The target is an HPt (histidine phosphotransfer) domain from Psychrosphaera, a small helical protein of the kind that relays phosphoryl groups in bacterial signalling.

Target sequence: MTIAALQSIDGLDLKTGLTNCMDDEQLYKDVISMFVIQLDQDIPMVRQFYNTQDWIGLGKACHGIKGAAASVGAHIVQDASAELEKAGKENNGDVINSQFEQYIVLLESFKAQISAAI

The site is mostly helical. N20, C21, Q26, L27, D30, V31, M34, F35 and Q38 line one side of it, and H63, G64, G67, A68 and S71 line the other; M22 and D24 sit in a loop. The surface is largely greasy, with D30 as a prominent negative charge.

The binder is a nanobody, a single antibody domain that usually grips its target through three loops, CDR1 to CDR3.

Starting binder sequence: QVQLQESGGGLVMTGGSLRLSCAVSGRTLDLLFIAWFRQAPGKEREFVSGMLWLTGTTYSADSVKDRFTISRDKTKNTVYLQMNSLKPEDTAVYYCAAFDFFSGGPIGKESAYAYWGQGTQVTVSS

In silico complex, binder last:
């Protein structure tokens, strides 16, 4: 079993992800596959919170995505999620409005790239 | 929101076997990693064995992988730890724990686990 195709994904730190998975490549492949499943469920939820201006709810959803991203080593997703989590906690709609579309594009891009590689 | 209940501990002689059970309730298990940890007196909790519920794929610490086998019964939402060739150094309280990806963190570390059972004592006598 190989995870070599994942090396081409910019913003995905395989070394950190493998370390988090006890250096087991099969475990990492399974965990990052579950990350895709989670993104598939979470993207519509984040959109719904945005569309209803539920900034607290959006921040909580981003907290979950931040944690999952950290586990697999997706540091770009982790960092973007942390910014929106903070903005959500602060009820800062201006920050959220300025970043939301780029965040969704980022999540969809990671979902697509990981799905293609596994 | 996840509830874990261990059973099957007890006293056993060196070389003997025990099977631990962990009944899981409260939510769907599909995105959980269910693990056994153990804690000997005066020591930190250490990872023993775990599995991804969805795939059934298992992972065990090197110290036990020749002797312990983790399995599941999907109809009972239960995870089992079959412990064979038991040694006195296996004496510990054994805990069932669940990792939820919303918590994040390294799967092999106790700090990553949000849900814990109360533990079951395993004592291996000479």
């Amino acid at each position: 079993m190989t995870i070599a195709a994942l090396q081409s994904i910019d913003g995905l730190d395989l070394k950190t992800g493998l370390t988090n998975c006890m250096d087991d490549e099969q475990l990492y492949k399974d965990v990052i596959s579950m990350f895709v499943i989670q993104l598939d469920q979470d993207i519509p939820m984040v959109r719904q919170f945005y569309n209803t201006q539920d900034w607290i709810g959006l921040g909580k959803a981003c907290h979950g995505i931040k944690g999952a991203a950290a586990s697999v080593g997706a540091h770009i997703v982790q960092d973007a999620s942390a910014e929106l989590e903070k903005a959500g906690k602060e009820n800062n709609g201006d920050v959220i409005n300025s970043q939301f579309e780029q965040y969704i594009v980022l999540l969809e891009s990671f979902k697509a790239q990981i799905s293609a590689a596994i | 929101q996840v509830q874990l209940q261990e059973s099957g501990g007890g006293l056993v002689m060196t070389g003997g076997s025990l099977r631990l059970s962990c009944a899981v309730s409260g939510r769907t298990l599909d995105l959980l990693f269910i693990a056994w940890f153990r804690q000997a007196p005066g020591k930190e909790r250490e990872f023993v064995s775990g599995m991804l519920w969805l795939t059934g794929t298992t992972y065990s610490a090197d110290s036990v992988k020749d002797r312990f086998t983790i399995s599941r019964d999907k109809t009972k939402n239960t995870v089992y730890l079959q412990m064979n060739s038991l040694k006195p150094e296996d004496t510990a309280v054994y805990y069932c724990a669940a990792f939820d990806f919303f918590s994040g963190g390294p799967i092999g570390k106790e700090s990553a686990y949000a849900y814990w059972g109360q533990g079951t004592q395993v004592t291996v006598s000479s």

Residues are numbered sequentially along each chain, not by an antibody scheme. Every structure and every outcome here is computed, not measured, so whether any of these designs truly binds is unknown.

In the starting model, the binder's L31 and F33 (CDR1) rest on the target's M34 and L27. From CDR2, L52 sits among L27, D30 and M34, while T57 and Y59 hydrogen-bond to D30. F47, a framework residue, covers M22. In CDR3, F101 lies against V31 and M34, F102 against G64, and P106 against N20. The backbones of G105 and I107 hydrogen-bond to S71 and N20, and F101 pairs backbone to backbone with A68. This design is the first current lead.

## Trial 1: G108→D

The change puts an acidic side chain on a CDR3 glycine, and it is predicted to impair binding. In the current lead, G108 only grazes the target's N20 and M22. D108 rests on M22, but the binder's F47 lets go of that same methionine, and Y59 loses its contacts with the target's D24 and L27. Perhaps the added side chain crowds a spot that suits a bare glycine. The current lead stays.

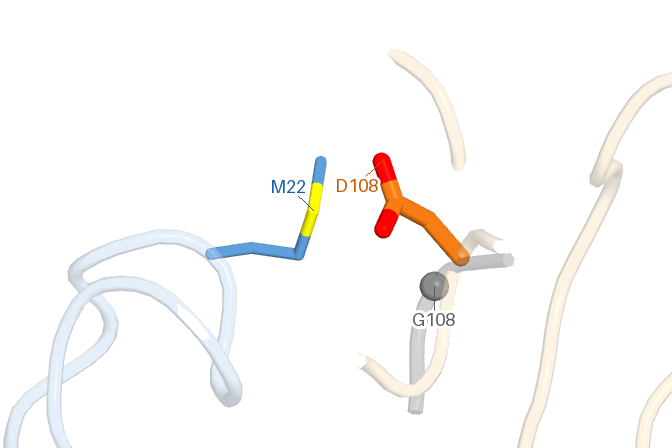
The change G108→D in close-up, with the old side chain in gray, the new one in orange and the target's M22 in blue. Here and below, any dashes link polar atoms that lie close in one sampled model; the text counts only contacts that most of the models share.

## Trial 2: G108→Y

Here the same glycine becomes a large aromatic residue, and the variant scores far below the current lead. The model finds no reliable placement for Y108, so there are no contacts to interpret. Size is a plausible culprit, since tyrosine is far bulkier than glycine. The current lead is unchanged.

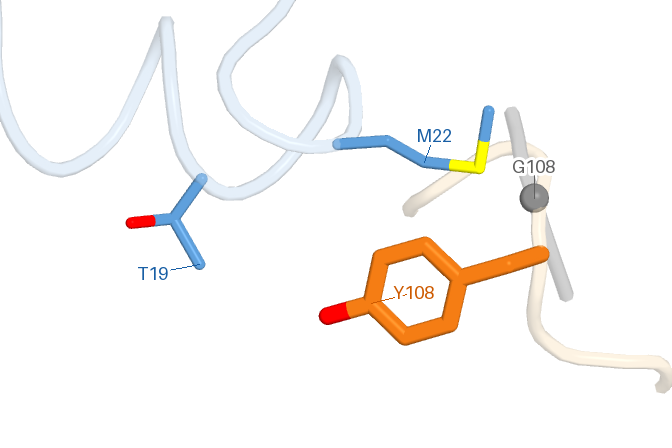
The change G108→Y in close-up, with the target's T19 and M22.

## Trial 3: L52→Y

This change swaps a CDR2 leucine for tyrosine, and it underperforms badly in silico. L52 nestles against the target's L27, D30 and M34 in the current lead, while Y52 has no dependable position in the model. A plausible reading is that the larger ring does not fit where leucine does. The current lead carries on as before.

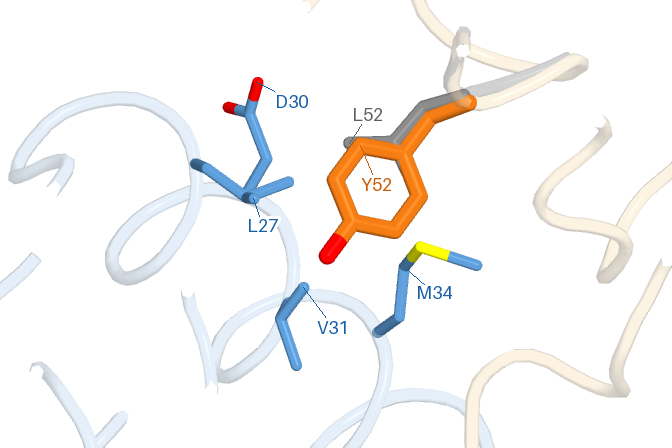
The change L52→Y in close-up, laid onto the earlier design's pose, with the target's L27, D30, V31 and M34.

## Trial 4: I107→Y

A CDR3 isoleucine becomes tyrosine, and the change is predicted to improve binding. I107 meets the target through a backbone-to-backbone hydrogen bond with N20. Y107 keeps that bond and adds side-chain contact with the target's C21 and V31, probably because the larger aromatic side chain covers more greasy surface. Elsewhere, the binder's T55 gains a hydrogen bond to D30, T57 touches L27 and F101 reaches F35. In exchange, Y59 leaves L27 and F101 gives up its backbone bond with A68. This variant becomes the current lead.

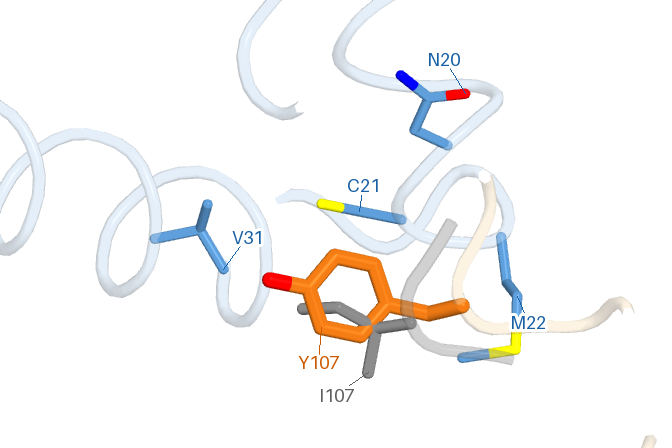
The change I107→Y in close-up, with the target's N20, C21, M22 and V31.

## Trial 5: G105→L

Another CDR3 glycine takes on a greasy side chain, and this variant scores far below the current lead. G105 makes only slight contact with the target's N20 and S71, and the model cannot place L105 with any certainty. Leucine may simply be too large for this part of the loop. The current lead is kept.

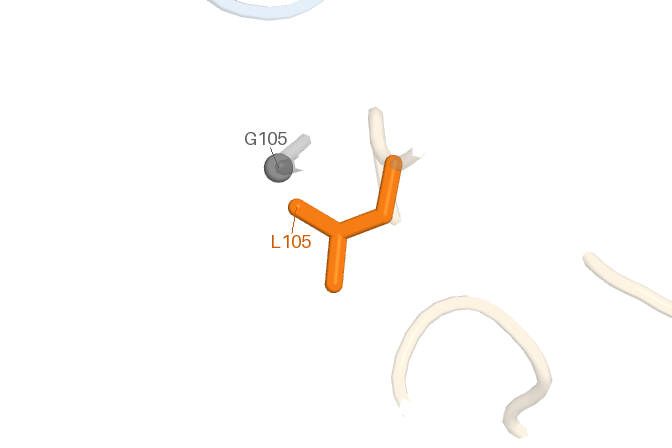
The change G105→L in close-up; no target residue is close enough to be drawn.

## Trial 6: T57→Q

A CDR2 threonine is exchanged for the longer glutamine, and predicted binding stays about level. T57 touches the target's Q26 and L27 and hydrogen-bonds to D30; Q57 does little more than brush Q26 and D30. The neighbouring Y59 seems to make up the difference: it now contacts Q26 and L27 and hydrogen-bonds to D30. On the debit side, the binder's F33 loses L27 and T55 loses D30. With no clear gain, the current lead keeps T57.

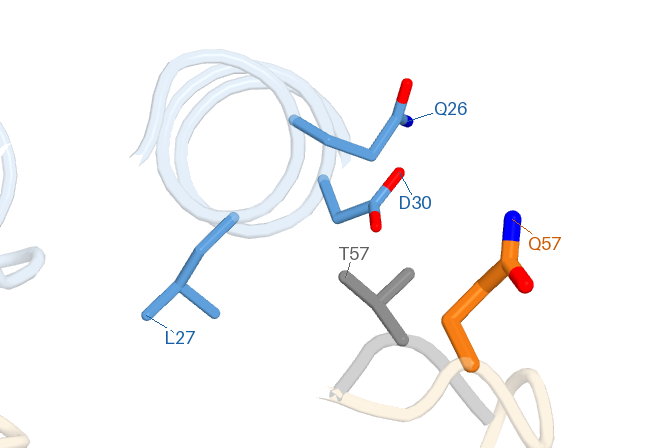
The change T57→Q in close-up, with the target's Q26, L27 and D30.

## Trial 7: P106→E and G108→L

Two CDR3 positions change together, and the pair is predicted to diminish binding. P106 skims the target's N20 in the current lead, and G108 skims N20 and M22. Afterwards E106 rests on M22, L108 scarcely meets it, and the whole binder sits differently on the target. The binder's F47 loses M22 and F33 loses L27, while Y59 picks up a hydrogen bond to D30. An acidic side chain on a greasy methionine is probably a poor trade, but the trial cannot say which change does the harm. The current lead remains in place.

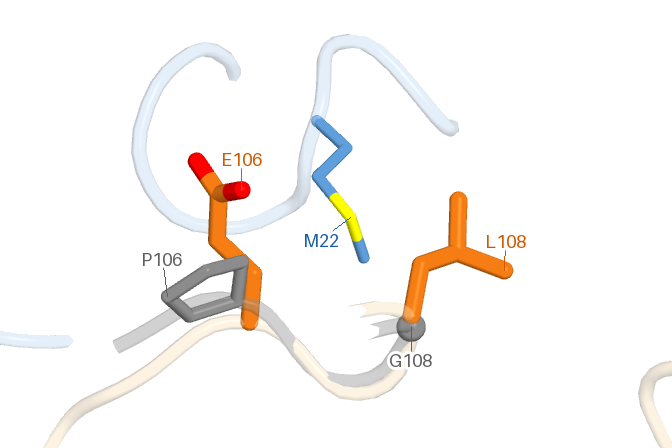
The changes P106→E and G108→L in close-up, with the old binder laid onto the new pose and the target's M22 shown.

## Trial 8: T55→Q

A second CDR2 threonine becomes glutamine, and this variant scores far above the current lead. T55 contacts the target's D30 and hydrogen-bonds to it. Q55 gives up that hydrogen bond but stays against D30 and also reaches M34, as its greater length would allow. Other parts of the binder shift too: L52 touches V31, F101 trades V31 for Q38, and the backbone of G105 hydrogen-bonds to S71. The design with Q55 is now the current lead.

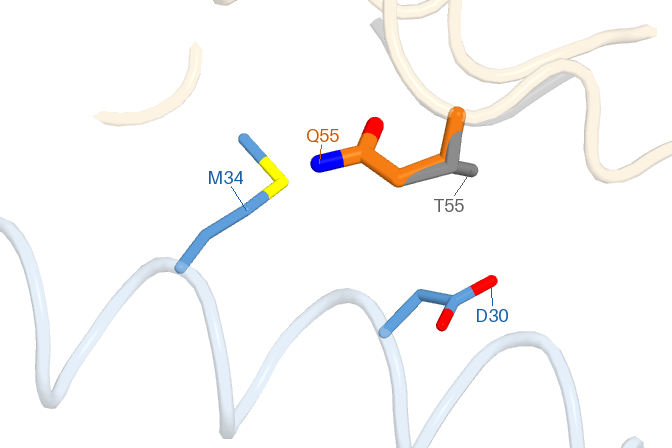
The change T55→Q in close-up, with the target's D30 and M34.

## Trial 9: F101→W

One large aromatic residue in CDR3 replaces another, and the change is predicted to impair binding severely. F101 lies against the target's M34, F35, Q38 and A68. W101 holds all four, adds V31, and gains a backbone hydrogen bond to S71, so its own contacts do not explain the drop. The neighbours offer a hint: the binder's F102 loses Q38 and G64, and L52 loses V31. Tryptophan's extra bulk may push them away. The current lead retains F101.

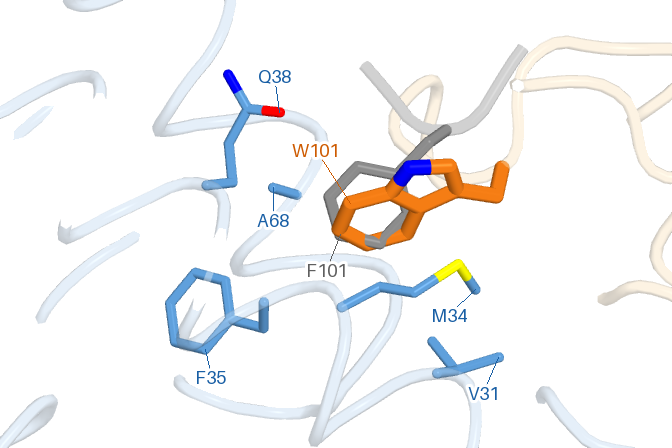
The change F101→W in close-up, with the target's V31, M34, F35, Q38 and A68.

## Trial 10: L52→G

The CDR2 leucine seen in Trial 3 is now cut back to glycine, and the variant falls far below the current lead. L52 touches the target's L27, D30, V31 and M34, whereas G52 makes no lasting contact at all. Removing a greasy side chain from a greasy patch probably costs much of the grip here. The binder's F101 also loses Q38, and G105 loses its backbone bond to S71. The current lead holds.

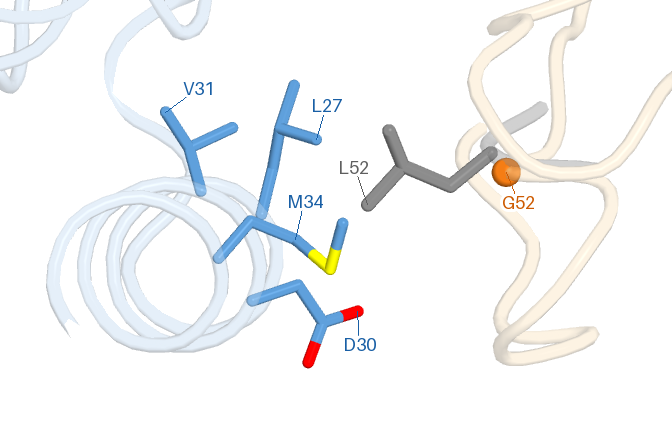
The change L52→G in close-up, with the target's L27, D30, V31 and M34.

## Trial 11: G105→K

This time G105 gains a long, positively charged side chain, and predicted binding drops sharply. In the current lead, the backbone of G105 hydrogen-bonds to the target's S71. K105 keeps no lasting contact; the backbone of the adjacent G104 takes over the bond to S71, and the binder's P106 comes away from N20. As with leucine at this position, the likely problem is having a sizeable side chain at all. The current lead does not change.

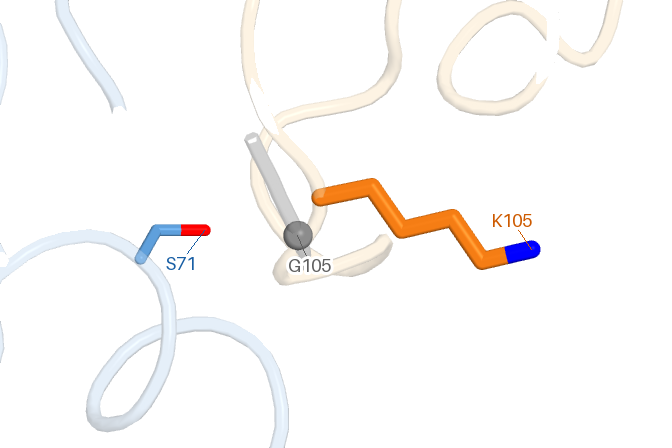
The change G105→K in close-up, with the target's S71.

## Trial 12: L31→S

A CDR1 leucine becomes a small, polar serine, and the change underperforms by a wide margin in silico. That is a large effect for a modest contact: L31 only lightly meets the target's M34 and Q38, and S31 still grazes M34. The binder's F101 also loses Q38. Less greasy surface near M34 may contribute, but the contacts do not fully account for the size of the drop. The current lead keeps L31.

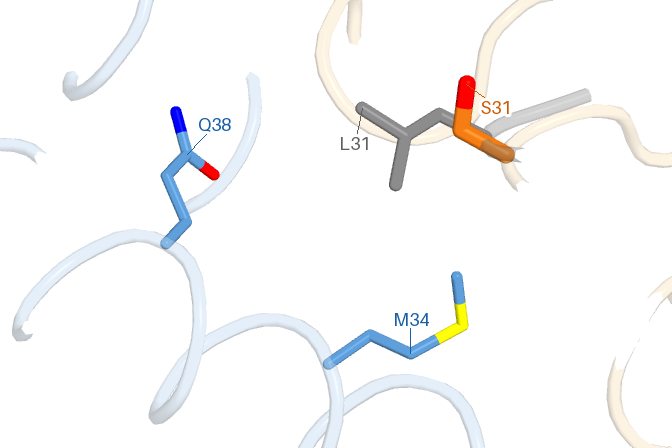
The change L31→S in close-up, with the target's M34 and Q38.

## Trial 13: Y59→V and F102→L

Two aromatic residues, one in CDR2 and one in CDR3, give way to smaller greasy ones, and together they are predicted to boost binding. Y59 rests on the target's M22 and D24; V59 keeps both and adds L27. L102 holds the same partners as F102, Q38 and G64. Around them, the binder's F101 regains V31 and Y107 reaches L27, though L52 leaves V31. Smaller side chains may let the neighbours settle closer, but the two changes were not separated, so neither earns the credit alone. Both enter the current lead.

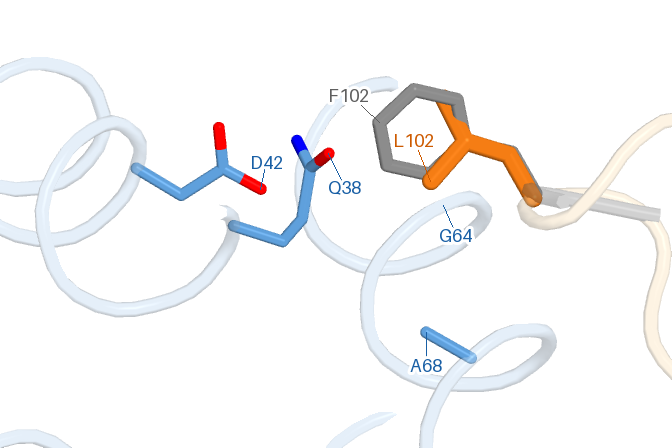
The change F102→L in close-up, with the target's Q38, D42, G64 and A68.

## Trial 14: Y107→N

The tyrosine at 107 is replaced by a small, polar asparagine, and the variant scores far below the current lead. Y107 pairs backbone to backbone with the target's N20 and covers C21, L27 and V31. N107 retains no lasting contact, and the damage spreads: the binder's F101 loses F35 and A68, and L102 loses G64. Asparagine probably lacks the greasy surface this spot rewards. The current lead stands.

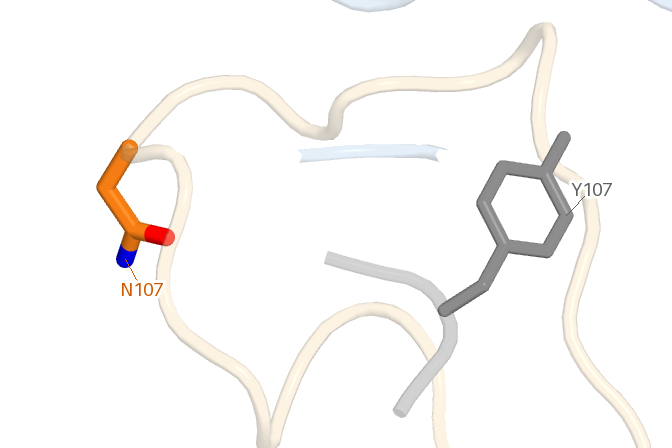
The change Y107→N in close-up, with the old binder laid onto the new pose; no target residue is close enough to be drawn.

## Trial 15: G105→I

G105 now receives a branched, greasy side chain, and the change is predicted to impair binding heavily. The backbone bond from G105 to the target's S71 disappears, and I105 makes no lasting contact in its place. The binder's L52 and Q55 both lose M34, and V59 loses L27. L102 does gain M34 and a backbone pairing with A68, without rescuing the prediction. Bulk at this position again looks like the likeliest problem. The current lead is unchanged.

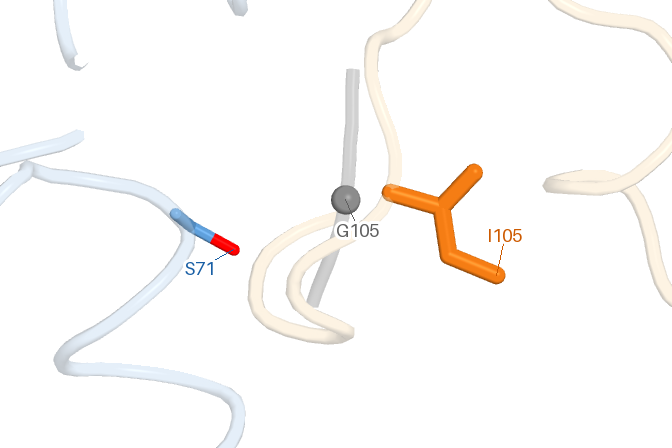
The change G105→I in close-up, with the target's S71.

## The final design and its lessons

The best design overall is the lead from Trial 13, which carries T55→Q, Y59→V, F102→L and I107→Y. It is predicted to bind far better than the starting design.

Final binder sequence: QVQLQESGGGLVMTGGSLRLSCAVSGRTLDLLFIAWFRQAPGKEREFVSGMLWLQGTTVSADSVKDRFTISRDKTKNTVYLQMNSLKPEDTAVYYCAAFDFLSGGPYGKESAYAYWGQGTQVTVSS

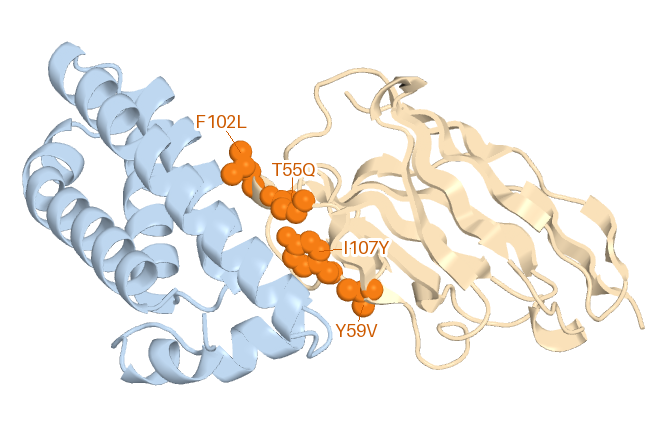
The whole final complex, with the target in pale blue, the binder in pale orange and the side chains that differ from the start as orange spheres.

The predictions favor a binder that covers the greasy strip formed by the target's L27, V31 and M34. At 52, leucine is the best of the residues tried: tyrosine and glycine both fare far worse. At 101, phenylalanine is strongly preferred to tryptophan, and at 31, leucine to serine. Position 107 wants a large aromatic side chain that covers C21, L27 and V31 while its backbone pairs with N20; isoleucine does less well there, and asparagine does badly.

Around D30, a polar side chain long enough to touch M34 as well suits position 55. Position 57 tolerates either threonine or glutamine. Valine at 59 and leucine at 102 look favorable as a pair, though their separate effects are unknown.

The clearest thing to avoid is a side chain at G105, where leucine, lysine and isoleucine all fare far worse. G108 also seems best left bare: aspartate and tyrosine both hurt, while leucine was tried only alongside P106→E, so its own effect remains open.